Side-chain substitutions in a minibinder against a Phaeobacter italicus protein

The target was a Tat pathway signal sequence domain protein from Phaeobacter italicus: MRNSWNILILSLITLAPDLGAAEQKDTGLSIELNSVETIETSCRISFLAENTHSADIGQVVFETVLLDNDQHVDRLMLFDFADLPTGRPRVRQFVLPDLNCAHLGAVLINGAETCLGSDETVLPNQMCTGGLSLTSRTDVELLG

The starting design was a 91-residue minibinder: MRYLNNERLREAFRGYFERIKEKIREDFPDDPEGQEFLELIERIEDGDFSPETRELIRRLYAKSVSDPEYADKFQPAGQVARFFAKALDEE

Here is the predicted structure of the unmutated complex.
């Protein structure tokens, strides 16, 4: 017969609240490199972005470095993600000329050239670059 | 920059800078503005971030923002200048 003491301990463990992780919110921009698609001689990159701040972003333009599969710079790019209203996912797509997506190894977010509120005031740059949650559903890495 | 130290930065940019320099030499061989952009790239490749180079970086960035003809003609100049101006400020 199992000790009833051990059963009670197991029951208490399974009832213990784990709300800390569930209640902990990331404050920042969540960006997923959602897909890449080679179209003739170009690479189309699609991002899924969500602003988890409590305030809207009226425009964010990311300064990025595109790296090939050897981690060499393919090109520097500005990606205008436009507006990111709080809590509303947005898809942003960019077509990169003269690039086969198979040769793209990574996209590095190096900073934000532009970070504006919905009223076009300049926001602290940290609002667009701080606490970035970066993921990728593709073989291309998203870094920053 | 976490991925690019000075040695890795030079290696990572080598092909990109060579492509830019070849295009300028091919399309604008006698253009003083083209020579100025070549000079910036060469200074960056040599690790020359003296006050003179920093002033050149700032001036070419400002020109790329304020002069549409220059920006169209030397399309990567503004992006290169901005990238390295920011990298220097973070050191």
């Amino acid at each position: 017969m199992r000790n009833s003491w051990n059963i009670l301990i197991l029951s208490l463990i399974t009832l213990a609240p784990d709300l800390g992780a569930a209640e902990q919110k990331d404050t920042g921009l969540s960006i997923e490199l959602n897909s890449v698609e080679t179209i003739e001689t170009s690479c189309r990159i699609s991002f899924l972005a969500e602003n988890t701040h409590s305030a809207d972003i009226g425009q964010v333009v990311f300064e990025t470095v595109l790296l090939d599969n050897d981690q060499h710079v393919d090109r520097l790019m500005l990606f205008d993600f436009a507006d990111l209203p709080t809590g509303r996912p947005r898809v942003r797509q960019f077509v990169l000329p003269d690039l086969n997506c198979a040769h793209l190894g990574a996209v590095l977010i190096n900073g934000a050239e532009t970070c504006l509120g919905s009223d076009e005031t300049v926001l602290p740059n940290q609002m667009c670059t701080g606490g970035l949650s970066l993921t990728s559903r593709t073989d291309v890495e998203l870094l920053g | 920059m976490r991925y690019l130290n000075n040695e890795r930065l030079r290696e990572a940019f080598r092909g990109y800078f060579e492509r830019i320099k070849e295009k300028i030499r091919e399309d604008f061989p006698d253009d003083p503005e083209g020579q100025e952009f070549l000079e910036l790239i060469e200074r960056i490749e040599d690790g020359d971030f003296s006050p003179e180079t920093r002033e050149l970086i700032r001036r070419l960035y400002a020109k790329s923002v304020s002069d549409p003809e220059y920006a169209d003609k030397f399309q990567p100049a503004g992006q290169v200048a901005r990238f390295f101006a920011k990298a220097l400020d973070e050191e």

The site consisted of strands and a loop, where the target's hydrophobic Val65, Val73 and Leu76 lay alongside its acidic Glu63 and Glu113. Binder helix 1 met the stretch from Val73 to Leu76, while helix 4 covered Leu76 and reached the glutamates. All structures and outcomes here were computed, and none was measured. Each variant was built on and compared with the current lead, the best design up to that point.

Q79D merited a look because it greatly improved predicted binding. In helix 4, both the old glutamine and the shorter aspartate rested against target Leu76. The changes came elsewhere: binder Arg82 moved its salt bridge from target Glu113 to Glu63, and binder Tyr61 gained a hydrogen bond to Glu113. The new negative charge may have helped position Arg82, a helical turn away. This variant became the current lead.

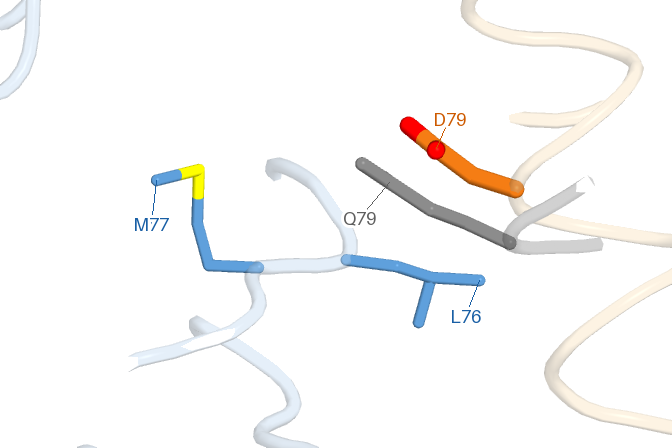
Q79D beside target Leu76 and Met77, with the old side chain gray, the new one orange and target residues blue. Throughout, dashed lines are the polar contacts of just the one model drawn; the text goes by what most predictions agree on, which may be fewer bonds.

Next came F13V, probably far looser in binding than the current lead. Phe13 in helix 1 had lain against target Val73 and Leu76. The variant could not be placed reliably, but valine was plausibly too small to replace the ring.

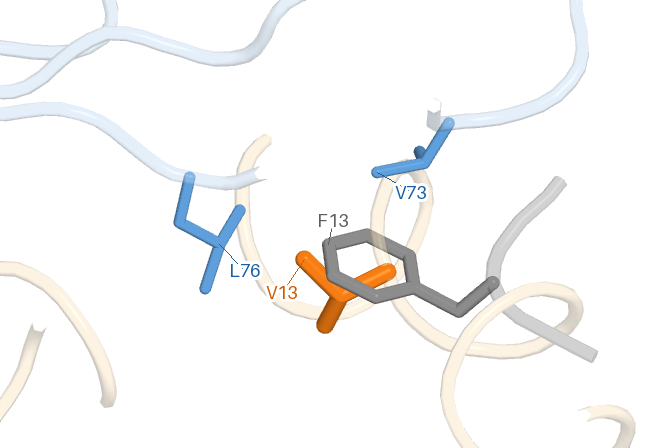
F13V with target Val73 and Leu76.

Had the binder taken on A12P and F13M, the predicted result would have been a large loss of binding. In helix 1, Pro12 kept alanine's backbone hydrogen bond with target Val73, but Met13 reached only Val73, losing Leu76, and the binder shifted. Either proline's rigidity or the missing ring could have been responsible.

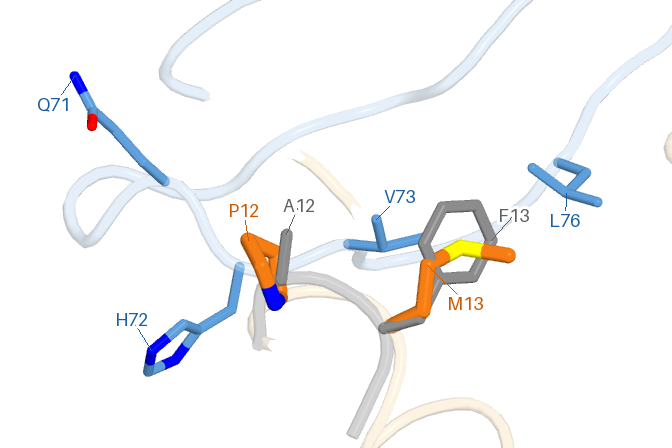
A12P and F13M with target Gln71, His72, Val73 and Leu76.

R8E, E11D and Y16T together were expected to weaken binding severely. Along helix 1, Arg8 had hydrogen-bonded to target Gln71, Glu11 had grazed His72, and Tyr16 had covered Val73 through Leu76. Threonine could hardly span that stretch, though without a dependable model of the complex the cause stayed open.

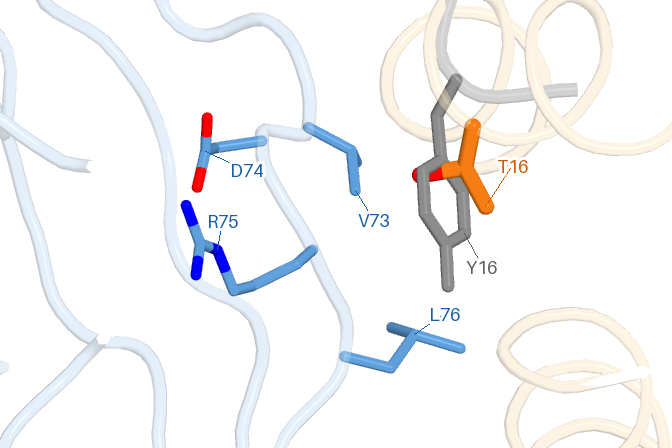
Y16T laid onto the earlier design's pose, beside target Val73, Asp74, Arg75 and Leu76.

With A12F applied, modelled binding was sharply reduced. Phe12 kept the backbone hydrogen bond and added packing against target Leu67 and Val73, yet the binder moved. The bulky ring presumably made its new contacts at the expense of the overall fit.

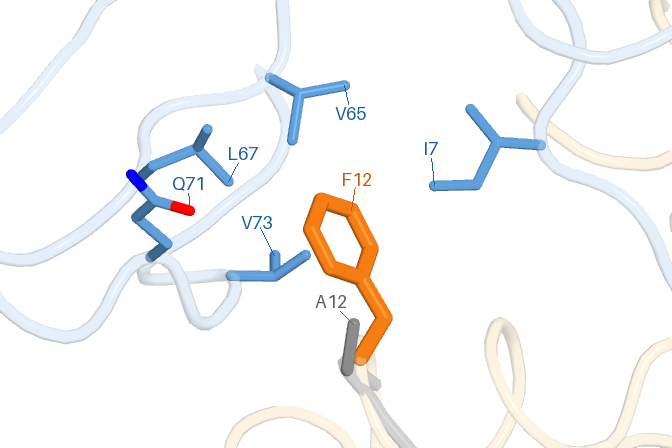
A12F near target Val65, Leu67, Gln71 and Val73, with the old binder laid onto the new pose.

Introducing A12Q and Y16L lowered the predicted affinity. Gln12 added a hydrogen bond to the backbone of target Gln71, but Leu16 only brushed the stretch that tyrosine had covered. Binder Arg19 lost its bond to target Val73, and binder Phe83 its packing against Glu63 and Asn110. New packing by binder Tyr3 and Leu4 apparently did not compensate.

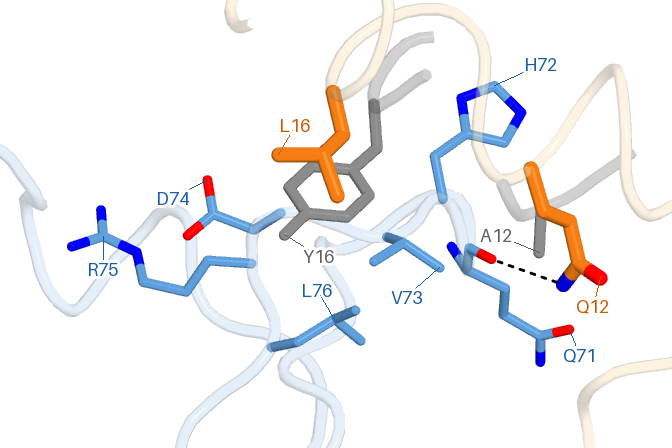
Y16L and A12Q with target Gln71 through Leu76.

M1D with F13I deserved attention because it badly impaired computed binding. Met1, in the binder's opening loop, had only skimmed target Leu108 and Asn110, so the loss of the Phe13 ring from target Val73 and Leu76 seemed the likelier cause. No trustworthy arrangement emerged to confirm this.

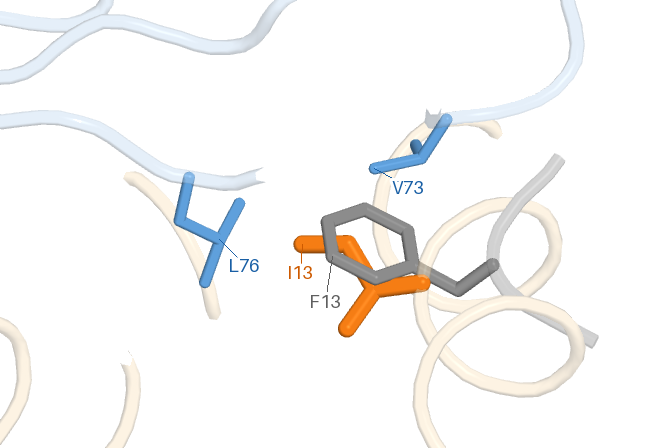
F13I with target Val73 and Leu76.

Then came M1Y, D79S and F83M, predicted to bind far more loosely than the current lead. Tyr1 found no lasting contact, and Ser79 still touched target Leu76. In helix 4, Phe83 had packed against target Glu63, Val65, Leu76 and Asn110. Met83 lost Val65 and Asn110 and picked up target Leu8 as the binder shifted, suggesting that a flexible chain filled this space less well than a ring.

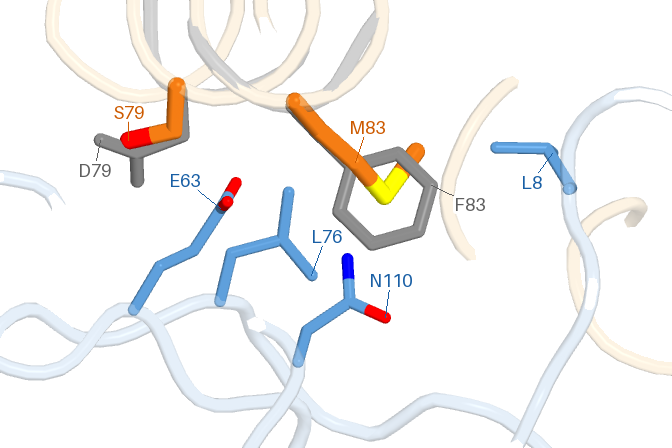
F83M and D79S near target Leu8, Glu63, Leu76 and Asn110, with the old binder laid onto the new pose.

Adopting A12M, F13L and R82Y would have brought a steep fall in predicted binding. Met12 touched target Val73 but lacked the backbone hydrogen bond, while Leu13 kept phenylalanine's partners. In helix 4, Tyr82 replaced arginine's salt bridge to target Glu63 with a hydrogen bond and packing, giving up charge attraction. The binder also moved, and its Phe83 left target Val65, so no single cause stood out.

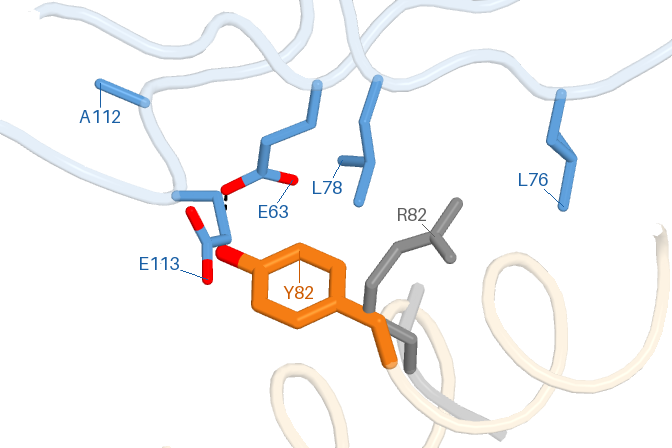
R82Y with target Glu63, Leu76, Leu78, Ala112 and Glu113.

A12E, D79T and V80A were expected to weaken binding greatly, and gave no reliable placement. They put a charge near hydrophobic target Val73, removed the binder's Asp79 and trimmed a helix 4 valine that had lightly touched target Leu76. Any of these could have contributed.

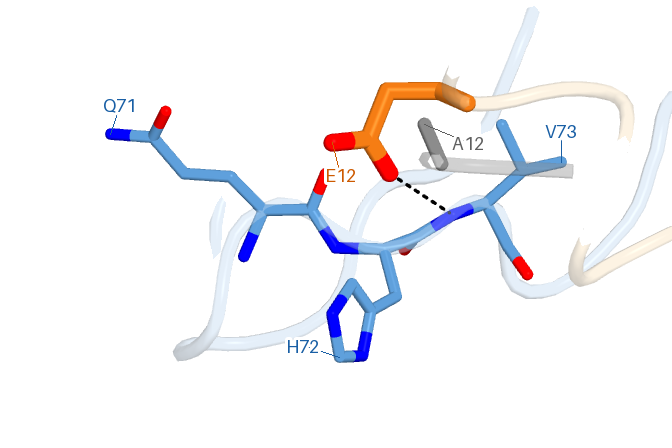
A12E with target Gln71, His72 and Val73.

With D79S applied alone, predicted binding was much reduced. Serine still met target Leu76, but binder Phe83 lost its packing against target Glu63. Since glutamine, serine and aspartate all touched Leu76, aspartate's advantage more plausibly lay in its charge.

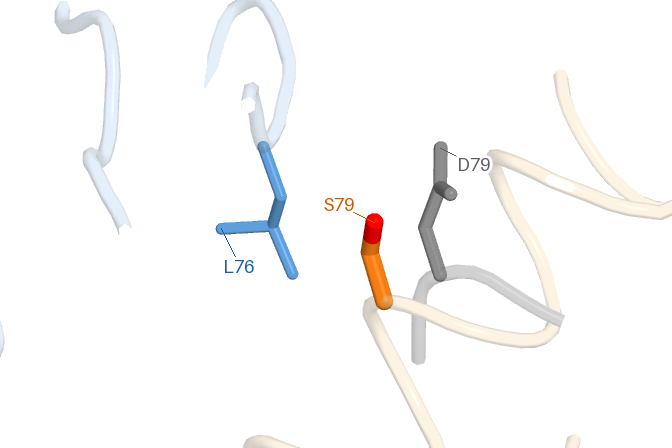
D79S with target Leu76.

Introducing N5D, E7P and K86R raised the predicted affinity. Binder positions 5, in the opening loop, and 7, in helix 1, had no persistent target contact before or after. In helix 4, Arg86 kept lysine's salt bridge to target Glu113, adding packing against Glu63 and a hydrogen bond to the Ala112 backbone. Arginine's broad guanidinium group may explain the gain, although it was not tested alone. All three substitutions entered the current lead.

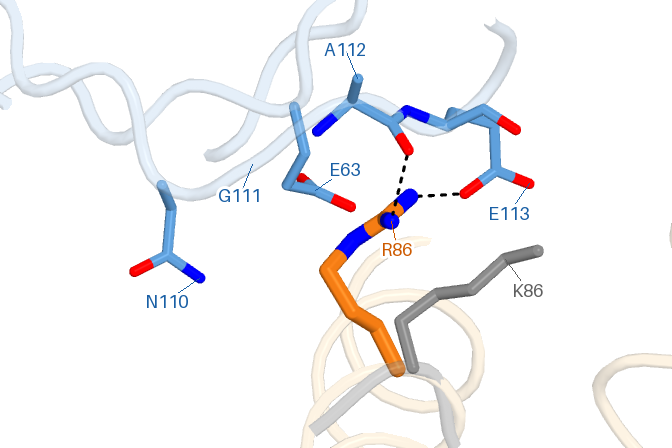
K86R with target Glu63 and Asn110 through Glu113.

A12F, F83Y and R86K were worth examining because they greatly impaired modelled binding. The complex could not be predicted with confidence. A12F had already been costly alone, so the effects of adding a hydroxyl to the binder's Phe83 and giving up Arg86 could not be separated out.

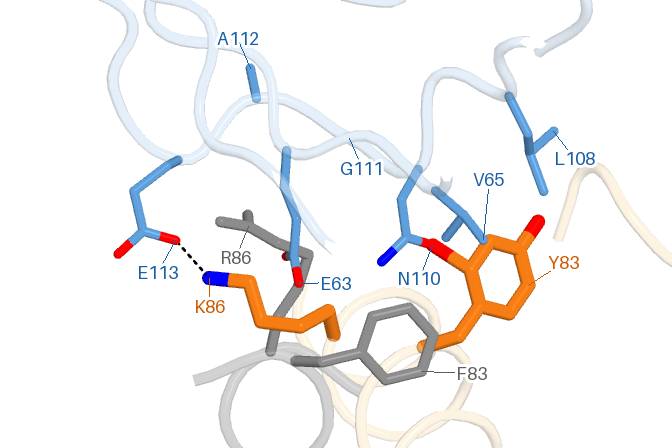
R86K and F83Y with target Glu63, Val65, Leu108 and Asn110 through Glu113.

R8E with A12F followed, predicted to be far looser than the current lead. Binder Arg8 had only grazed target Gln71, and Glu8 held no stable contact. Phe12 again lay against target Leu67 and Val73, while binder Phe83 lost target Asn110, consistent with bulk at position 12 disturbing the wider fit.

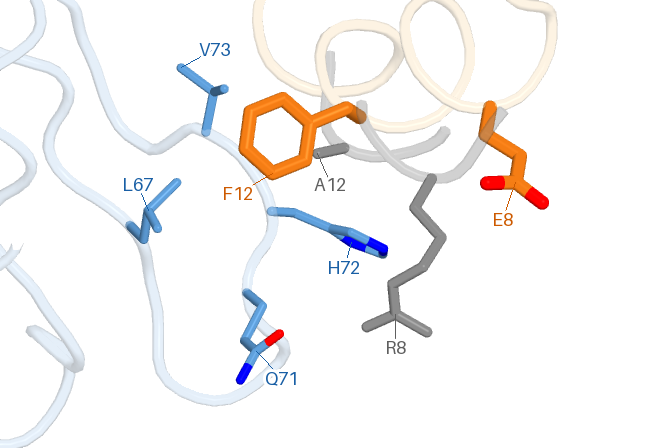
A12F and R8E with target Leu67, Gln71, His72 and Val73.

When the binder took on D46A and A87E, the predicted result was an improvement in binding. Neither position 46 in helix 2 nor position 87 in helix 4 steadily touched the target, before or after, so their own contacts did not explain it. Elsewhere, binder Arg82 gained packing against target Glu63, binder Phe83 a backbone hydrogen bond to Glu63, and binder Arg86 packing against Asn110. Both substitutions were carried forward.

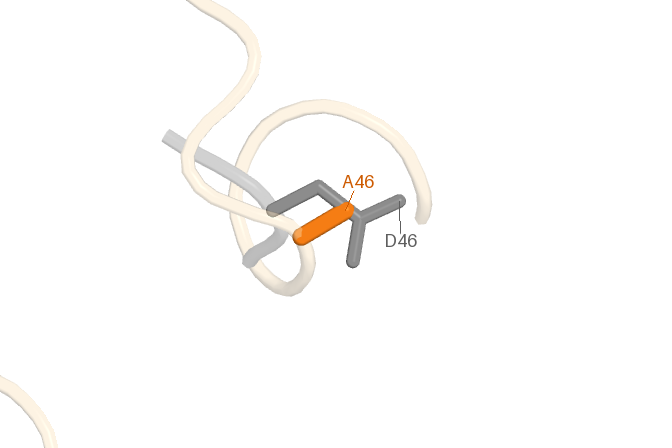
D46A, with no target residue close enough to be drawn.

A12R, F83Y and R86E were expected to weaken binding. Arg12 added contact with target Gln71, while Tyr83 lost target Glu63 and Val65. Glu86 put a negative charge beside target Glu63 and Glu113, where arginine had formed salt bridges, so repulsion probably contributed. Binder Arg82 also lost its packing against those glutamates, and new hydrogen bonds from binder Arg2 and Glu87 to target Asn110 were apparently not enough.

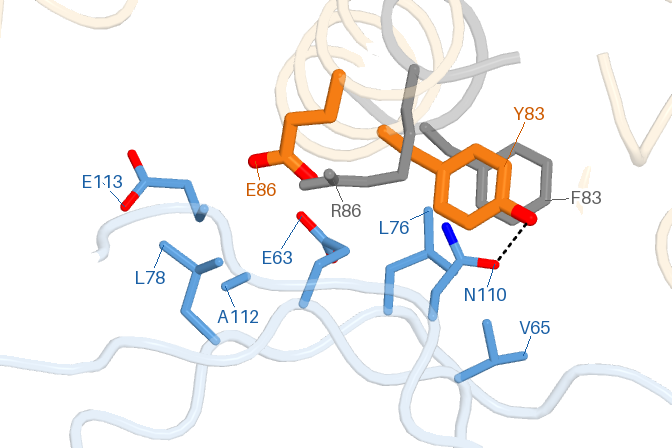
R86E and F83Y with target Glu63, Val65, Leu76, Asn110 and Glu113.

The best design overall carried N5D, E7P, D46A, Q79D, K86R and A87E. Its interface was confidently modelled, and its predicted binding was far better than at the start.

Its sequence was: MRYLDNPRLREAFRGYFERIKEKIREDFPDDPEGQEFLELIERIEAGDFSPETRELIRRLYAKSVSDPEYADKFQPAGDVARFFARELDEE

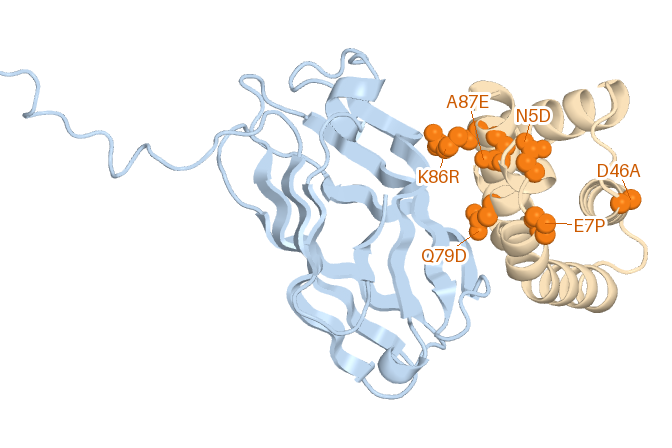
The final complex, with the target pale blue, the binder pale orange and side chains that differ from the start as orange spheres.

In binder helix 1, the predictions favored a small Ala12, its backbone bonded to target Val73, and the aromatic Phe13 and Tyr16 over target Val73 and Leu76. In helix 4, they favored an acidic Asp79, an aromatic Phe83 against target Val65 and Leu76, and positive Arg82 and Arg86 facing target Glu63 and Glu113. Single substitutions argued against a bulky ring at binder position 12, a small branched side chain at 13 and a neutral one at 79. Combined substitutions argued, less certainly, against replacing Tyr16 or Phe83, or removing positive charge beside the target's glutamates.